Biochemist: The target is an acyl-CoA thioesterase from Polyangium.

Target sequence: MHEVALSSDRFDKPTGRSSTTFAPPPPPAAARFSVCQEIAVLWGDIDALGHVNNTRYFGWLEETRLVYLRMIGVDLSTGASQTPVLASTSVDFLRPVFWPDSVRVEGKTTRLGRTSLTMDYRVTSVGQQAVVATGSAVVVLLAPNTGRPVPIPDLIRDAIRRLDPDARDTL

Starting minibinder sequence: SEEKEKLMREILREMYKLFLENMERIYEYAKAQGKDSPEDRKKLYKRYFKRFLEDMKEEFEEILNQ

Folding the sequences together gives this model.
């Protein structure tokens, strides 16, 4: 079972018993993400507090999510037989982001359900060379004519399994 | 043109002023993370200034292509 709290624990909590002198293990390949976008931080993204406005992060996640949905074969065109809808999303803000900068936004599916999937995200500042945020999103496929959830087609489900083999399948 | 050149100079002046103000915030944040040596500050400046130059190039290209 993969939980969002585990992702936050990776970024926020020091290892409680670590000494400063041990040789750390190599970083786990567990930070394996199947989609990545590099996005420029814009001058206008800075709020009165001198940091990137927190609402801007959701746009970065959205850009990356749309690329991912295309990769798995979701038809985003007008008239598609199913429409992805964002049912929920969240961001844990770990470090401020300044301008000028760019961010690497990485994403993957962590849960694959009957009509929905959950994506996790990691946002890395190039300027800081550090993770600055983590995020999550639940996407549901709807029938546009009824607005009701529909099962994820087998073709898309198989694409998710190939890209993100560690995703928990709850079908 | 002369008007485009004047606009580019004004934009450069204002954006560089903002860059320097933000660099002070970046230095203070890095200092809190234990990165306060002259070498650390130089590396930070070089990295962020490179991004600033890319942003300025994009801004000027947009002006010149109007």
């Amino acid at each position: 079972m993969h939980e969002v709290a585990l992702s936050s624990d990776r970024f926020d909590k020091p290892t409680g018993r670590s000494s400063t002198t041990f040789a750390p293990p190599p970083p786990p390949a567990a930070a394996r993400f199947s989609v990545c976008q590099e996005i420029a931080v814009l001058w206008g993204d800075i709020d009165a507090l001198g940091h990137v406005n927190n609402t801007r992060y959701f746009g970065w996640l959205e850009e990356t999510r749309l690329v991912y949905l295309r990769m798995i074969g979701v038809d985003l065109s007008t008239g598609a037989s199913q429409t992805p809808v964002l049912a929920s999303t969240s961001v844990d803000f770990l470090r401020p982001v300044f301008w000028p900068d760019s961010v690497r936004v990485e994403g993957k599916t962590t849960r694959l359900g009957r009509t929905s999937l959950t994506m996790d995200y990691r946002v890395t500042s190039v300027g800081q060379q550090a993770v600055v945020a983590t995020g999550s999103a639940v996407v549901v496929l709807l029938a546009p004519n009824t607005g009701r959830p529909v099962p994820i087609p087998d073709l898309i489900r198989d694409a998710i399994r190939r890209l993100d083999p560690d995703a928990r399948d709850t079908l | 043109s002369e008007e485009k050149e004047k606009l580019m100079r004004e934009i450069l002046r204002e954006m560089y002023k903002l860059f320097l103000e933000n660099m002070e915030r970046i230095y203070e944040y890095a200092k809190a993370q234990g990165k306060d040596s002259p070498e650390d500050r130089k590396k930070l400046y070089k990295r962020y200034f490179k991004r600033f130059l890319e942003d300025m190039k994009e801004e000027f290209e947009e002006i010149l292509n109007q």

Structural biologist: All structures here are predicted, and each change's effect is inferred from a computed interface score rather than measured.

Biochemist: What does M15H, in the binder's first helix, do?

Structural biologist: It scores level with the starting design, which remains our reference, the best design so far. Histidine rests against the target's Trp99 as methionine does, so a more polar side chain seems tolerated here.

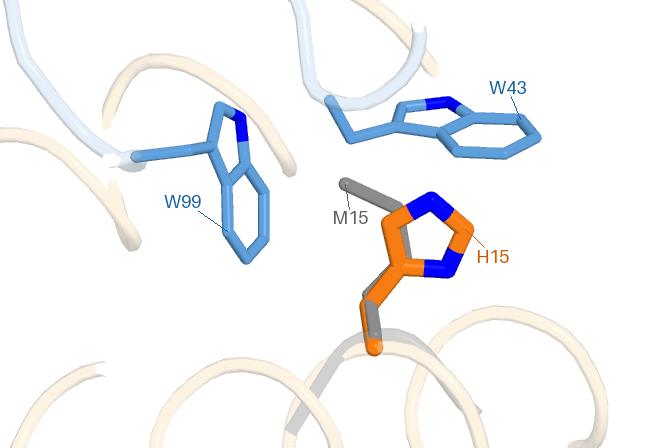
M15H beside target Trp43 and Trp99, with the old side chain gray, the new one orange and target residues blue. The close-ups each come from a single predicted structure, whose polar contacts are dashed; the discussion ignores those that don't recur across predictions.

Biochemist: And N22V, further along that helix?

Structural biologist: The modelled interface deteriorates, so asparagine stays. Binder Asn22 only grazes target Gly50 and Trp99, yet the valine variant cannot be placed reliably. Such light contacts explain little, though valine's branched side chain may sit poorly in the helix.

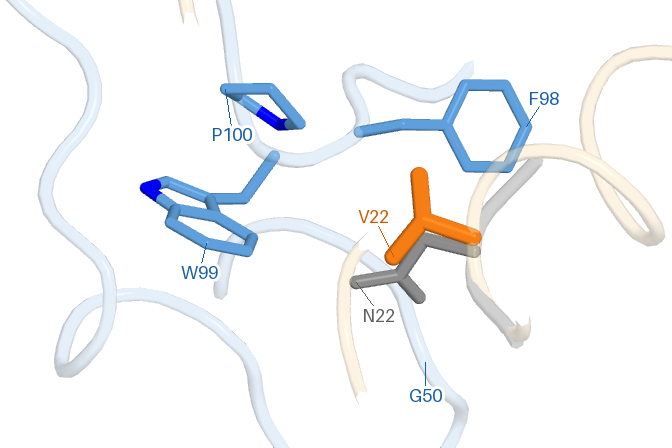
N22V laid onto the reference pose, near target Gly50, Phe98, Trp99 and Pro100.

Biochemist: How does Y29Q, also in the first helix, fare?

Structural biologist: It is less likely to bind, by the model, and is dropped. Binder Tyr29 lies against target Arg95, Pro96 and Phe98, whereas glutamine leaves the pose uncertain. This target loop probably needs the broad face of a ring, which a flexible amide cannot supply.

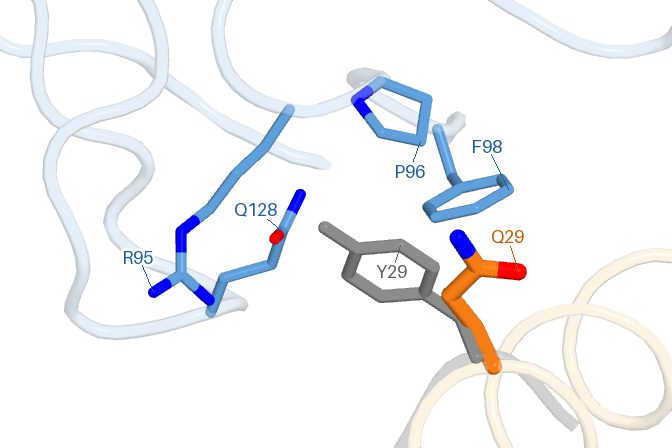
Y29Q laid onto the reference pose, with target Arg95, Pro96, Phe98 and Gln128.

Biochemist: What about M15F, F19Y and R25L together?

Structural biologist: The combination scores below the reference and is set aside. In the reference, binder Met15 meets target Trp99, binder Phe19 meets target Pro100, and binder Arg25 meets target Gly50 and Phe98. The variant has no dependable pose, and none of these first-helix changes can be blamed individually.

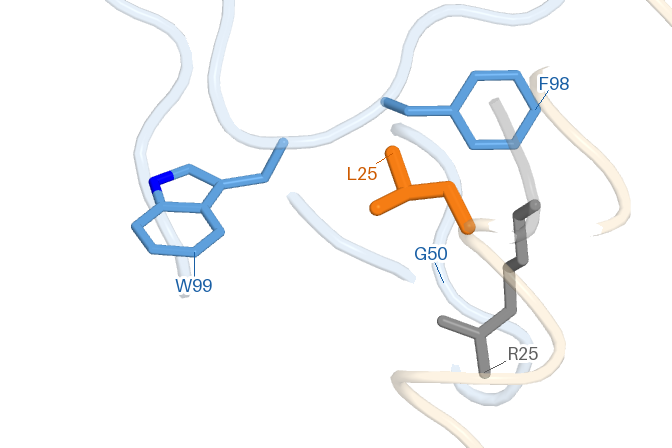
R25L with target Gly50, Phe98 and Trp99.

Biochemist: In the second helix, what happens with R51H?

Structural biologist: The modelled interface improves greatly, making this the new reference. Arginine lies against target Pro100 and Asp101; histidine keeps the Pro100 contact and hydrogen-bonds to the backbone of target Val41.

The binder also shifts. Its Asn22 now presses on target Trp99 and bonds to the Pro100 backbone, and its Tyr29 reaches target Gln128. Binder Leu18, Arg25 and Ile26 lose touch with target Trp99, Gly50 and Phe98, respectively. A shorter side chain at 51 may let the helices settle more favorably around the loop.

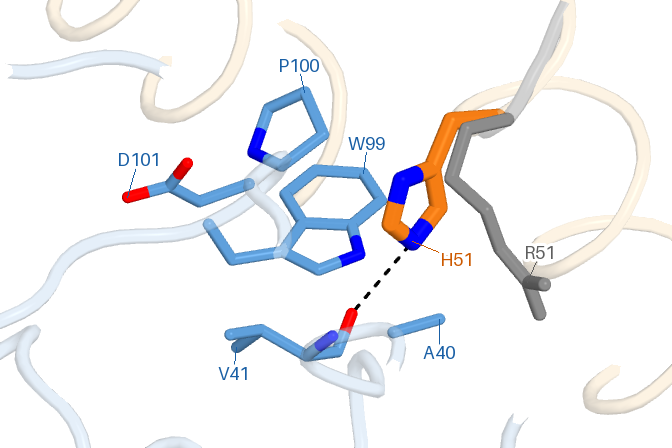
R51H with target Val41, Pro100 and Asp101, the old binder laid onto the new pose.

Biochemist: Then N22S, H51L and E54K in one trial?

Structural biologist: That variant is superior by the score, and all three changes carry forward. Binder Ser22 keeps asparagine's hydrogen bond to the target's Trp99 backbone but gives up its other contacts. Binder Leu51 loses the bond to target Val41 and nestles against Pro100, Asp101 and Val126. Binder Lys54 brushes target Glu38 and Ser102, where glutamate has no steady contact.

The pose moves again. Binder Arg25, Ile26 and Tyr29 pick up target Gly50, Phe98 and Pro96, respectively. Binder Tyr29 and Gln33 leave target Gln128 and Gln129, and binder Arg47 loses a salt bridge to target Glu38. Leucine plausibly suits the nonpolar proline and valine, but its contribution is not isolated.

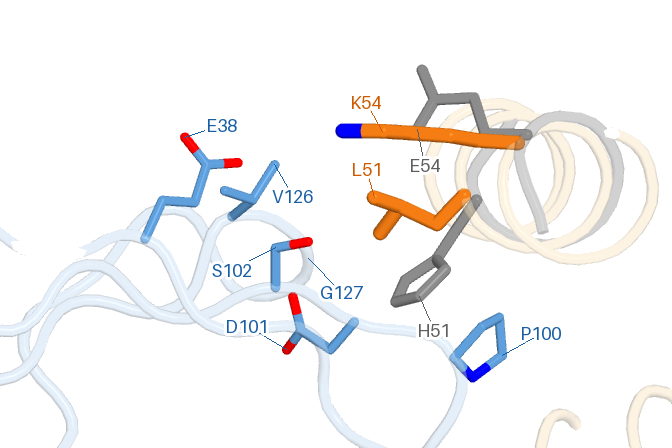
H51L and E54K with target Glu38, Pro100, Asp101, Ser102 and Val126, the old binder laid onto the new pose.

Biochemist: What does D55E do in the second helix?

Structural biologist: It is expected to enhance affinity and joins the reference. Aspartate hydrogen-bonds to target Trp99, while glutamate leans against it instead. The charge is the same, so the extra methylene may offer a better fit beside the indole ring.

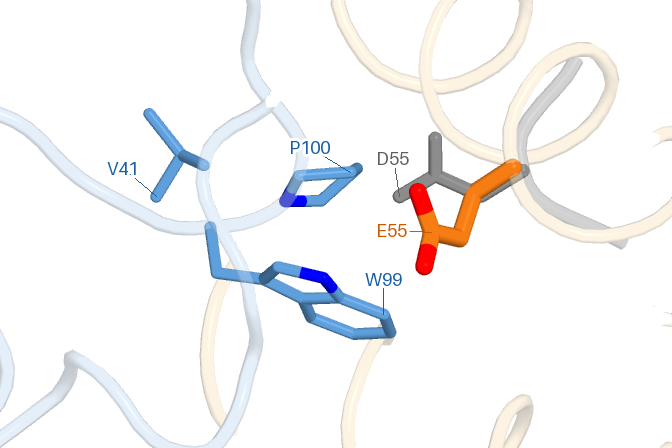
D55E with target Val41, Trp99 and Pro100.

Biochemist: And I26V, back in the first helix?

Structural biologist: The score is essentially unchanged, and isoleucine stays. Valine still reaches target Phe98, suggesting that a smaller hydrophobic group suffices. Elsewhere, binder Tyr48 loses its bond to the target's Gln128 backbone, and binder Glu55 eases off target Trp99, without evident cost.

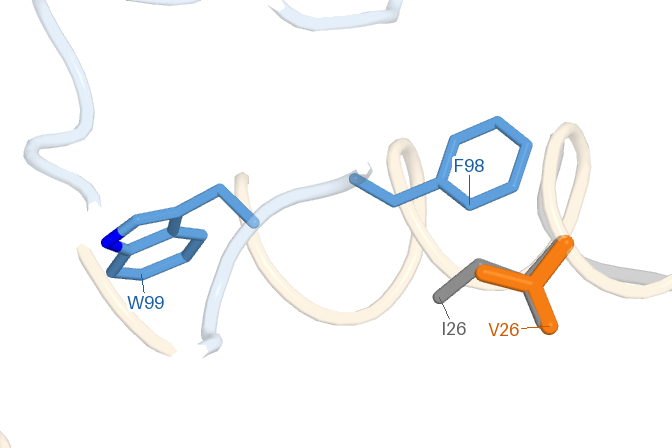
I26V with target Phe98 and Trp99.

Biochemist: How about Y48H in the second helix?

Structural biologist: It is inferior by the score, so tyrosine remains. Binder Tyr48 sits against target Pro100 and Gly127 and hydrogen-bonds to the backbone of Gly127 and Gln128. Histidine still touches Gly127 but bonds to the Pro100 backbone instead. As the pose shifts, binder Ser22, Arg47 and Phe52 gain packing, but Arg47 loses its hydrogen bond to target Gln129. Histidine is probably too short to bridge the two target loops as tyrosine does.

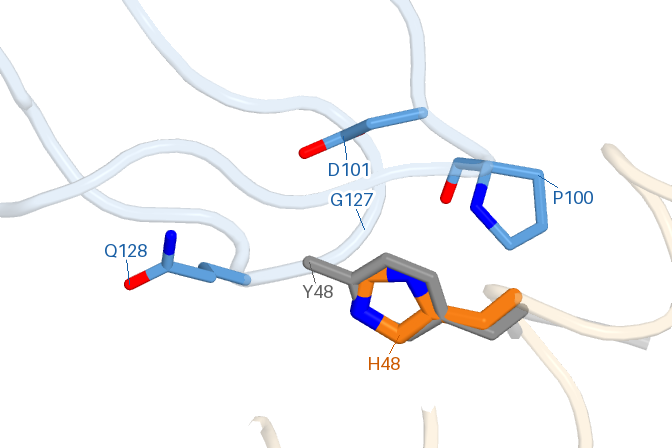
Y48H with target Pro100, Gly127 and Gln128, the old binder laid onto the new pose.

Biochemist: What comes of M15Y?

Structural biologist: This variant scores above the reference and replaces it. Tyrosine contacts target Trp99, as methionine does, while binder Glu55 loses its packing there. A large aromatic ring may pair better with the indole than methionine or the smaller histidine, although the contacts alone do not show why.

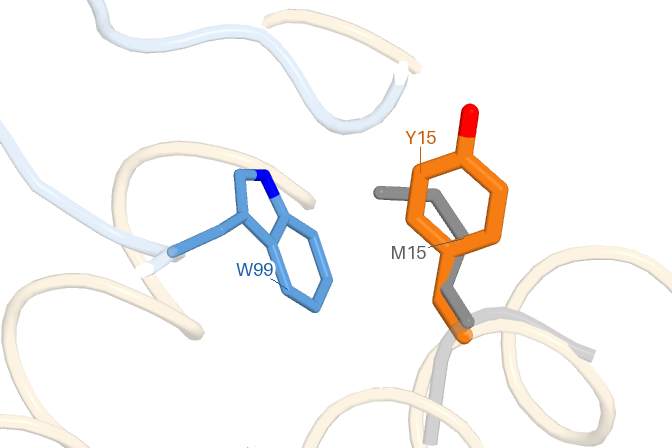
M15Y beside target Trp99.

Biochemist: And M8A, early in the first helix?

Structural biologist: The model makes it less likely to bind, and it is not kept. Neither residue touches the target steadily, and the only contact gained is binder Ser22 against target Trp99. The contacts do not explain this result.

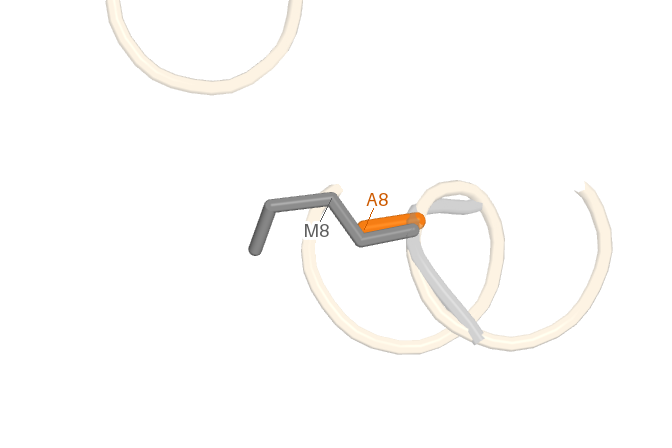
M8A, the old binder laid onto the new pose, with no target residue close enough to draw.

Biochemist: What is the effect of R25K?

Structural biologist: It scores about the same, so the reference keeps arginine. Both side chains lie against target Phe98, and their long, positively charged chains appear interchangeable here.

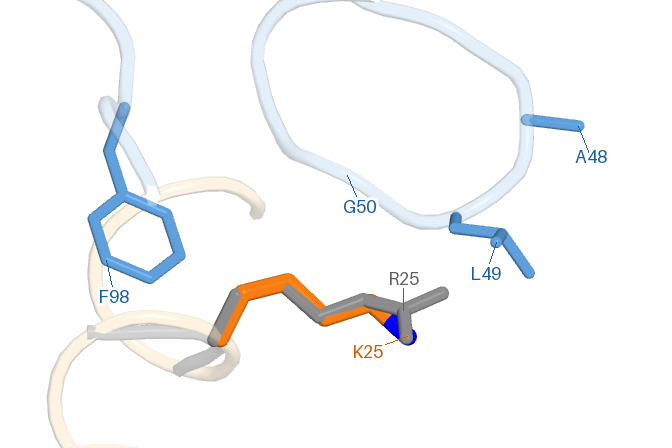
R25K with target Ala48, Leu49, Gly50 and Phe98.

Biochemist: What about L18D, midway along the first helix?

Structural biologist: That change is expected to reduce affinity and is discarded. Binder Leu18 touches both Trp43 and Trp99 of the target; aspartate retains only Trp99. Binder Tyr48 also loses its bond to the target's Gly127 backbone. A short, charged group is probably a poor partner for these largely nonpolar rings.

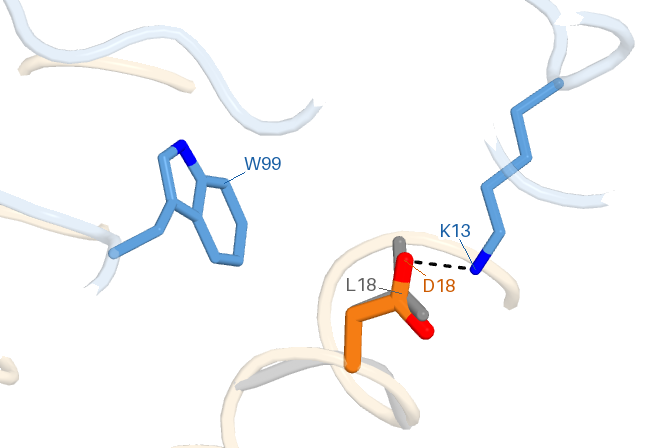
L18D with target Lys13 and Trp99, the old binder laid onto the new pose.

Biochemist: How does E55D fare, with the binder's Tyr15 now in place?

Structural biologist: The modelled interface deteriorates, so glutamate stays. Binder Glu55 now only skims target Trp99. Aspartate restores the hydrogen bond to it, but binder Leu18 loses contact with that same tryptophan. The preference for glutamate thus holds in both backgrounds, and an added hydrogen bond need not be a net gain.

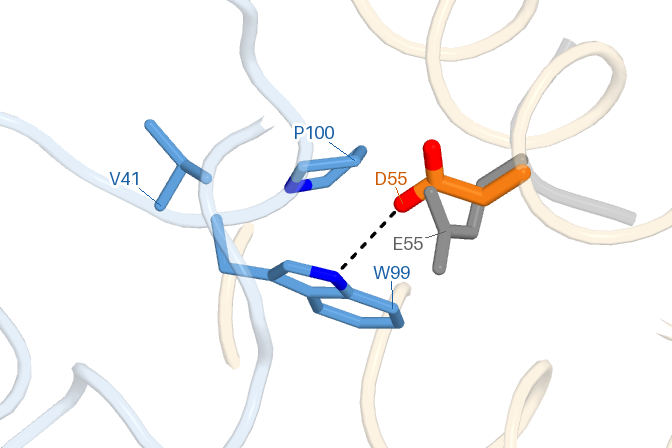
E55D with target Val41, Trp99 and Pro100.

Biochemist: And the trial combining L18F, F19I and Y48F?

Structural biologist: It scores far below the reference, and none of it is kept. No reliable pose emerges. In the reference, binder Leu18 meets target Trp43 and Trp99, binder Phe19 meets target Pro100, and binder Tyr48 bonds to the target backbone at Gly127 and Gln128. Removing tyrosine's hydroxyl while reshaping the hydrophobic face could disturb all of these, but the effects cannot be separated.

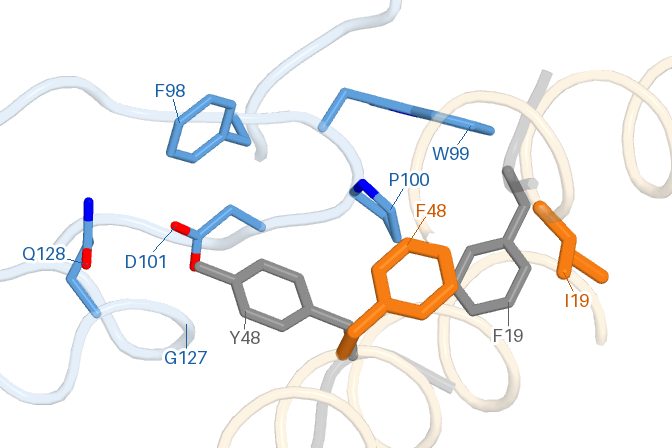
Y48F and F19I laid onto the reference pose, with target Trp99, Pro100, Gly127 and Gln128.

Biochemist: What does R25W do?

Structural biologist: The score holds roughly steady, leaving the reference as it is. Arginine contacts target Phe98, and tryptophan adds target Trp43, Ile46 and Gly50. There seems to be room for bulk here, but covering more surface brings no predicted benefit.

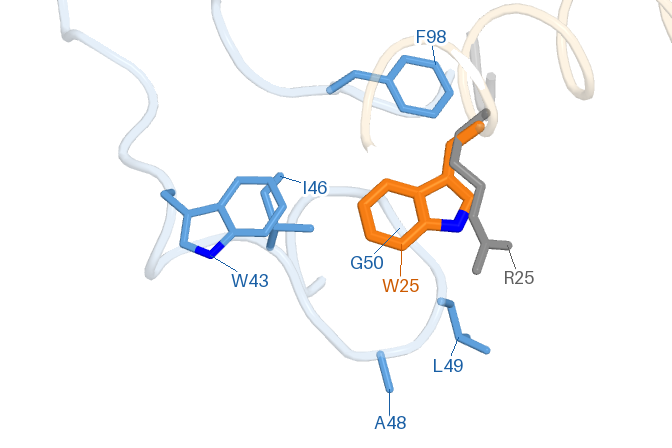
R25W with target Trp43, Ile46, Gly50 and Phe98.

Biochemist: How about R47F in the second helix?

Structural biologist: It is expected to reduce affinity sharply, so arginine is retained. Binder Arg47 lies along target Gly127 and Gln129, hydrogen-bonding to the Gly127 backbone and to Gln129. Phenylalanine's ring cannot make those bonds and touches only Gly127. Binder Tyr48 also loses its bonds to that loop, and binder Leu51 parts from target Asp101. Arginine appears to secure a polar network that its neighbors depend on.

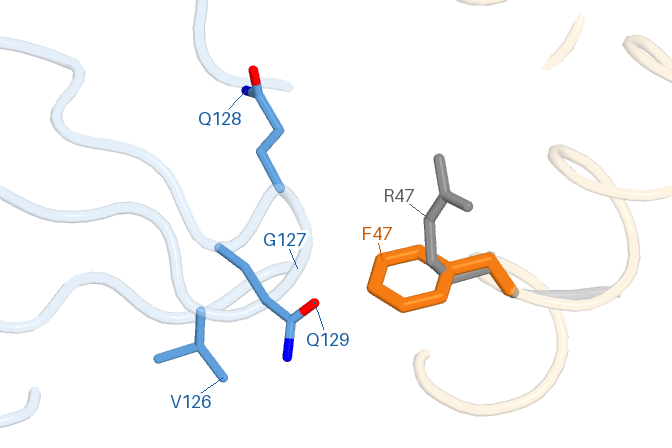
R47F with target Val126, Gly127, Gln128 and Gln129, the old binder laid onto the new pose.

Biochemist: And L18I?

Structural biologist: By the score it is inferior, and leucine stays. Isoleucine touches the same target residues, Trp43 and Trp99, but the pose shifts. Branching nearer the backbone may alter the fit, which suggests that shape matters here as well as hydrophobicity.

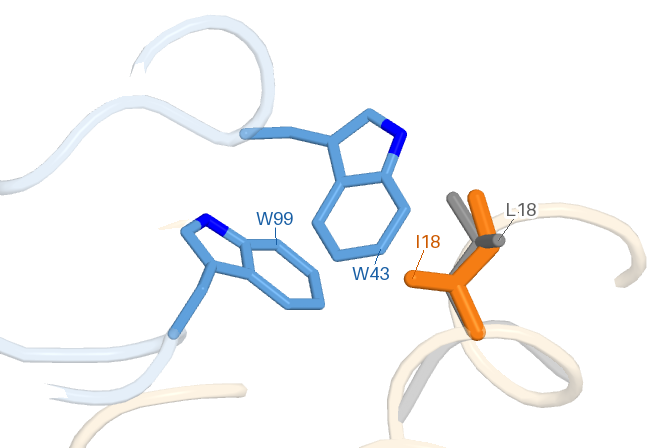
L18I with target Trp43 and Trp99, the old binder laid onto the new pose.

Biochemist: Which design is best overall?

Structural biologist: The one carrying M15Y, N22S, R51L, E54K and D55E relative to the start. It scores far above the starting design, and its interface is predicted with confidence.

Its sequence: SEEKEKLMREILREYYKLFLESMERIYEYAKAQGKDSPEDRKKLYKRYFKLFLKEMKEEFEEILNQ

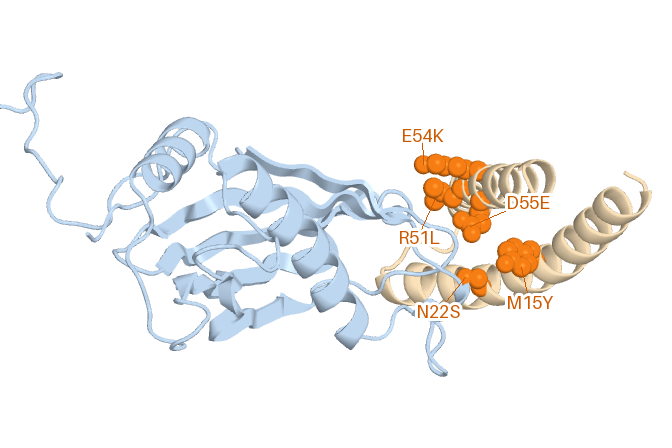
The whole final complex, target pale blue and binder pale orange, with side chains that differ from the start as orange spheres.

Biochemist: So what does this target want from a binder?

Structural biologist: The predictions favor a largely nonpolar face around the target loop from Pro96 to Pro100. On the binder, that means Tyr15, Leu18 and Phe52 against target Trp99, with the leucine also reaching Trp43. Binder Phe19 covers target Pro100, while binder Tyr29 and isoleucine or valine at 26 meet target Phe98.

For the target loop from Gly127 to Gln129, they favor long hydrogen-bond donors, the binder's Arg47 and Tyr48. They also prefer something shorter than arginine at binder position 51, and glutamate over aspartate at 55. Binder Ser22 bonds to the target's Trp99 backbone, and binder Lys54 ends up in a salt bridge with target Glu38, though both are supported only in combination with Leu51. Binder position 25 accepts arginine, lysine or tryptophan.

The predictions argue most strongly against phenylalanine at binder position 47 and against combining L18F, F19I and Y48F. They also disfavor aspartate or isoleucine at 18, valine at 22, glutamine at 29, histidine at 48 and, despite its lack of steady target contact, alanine at 8.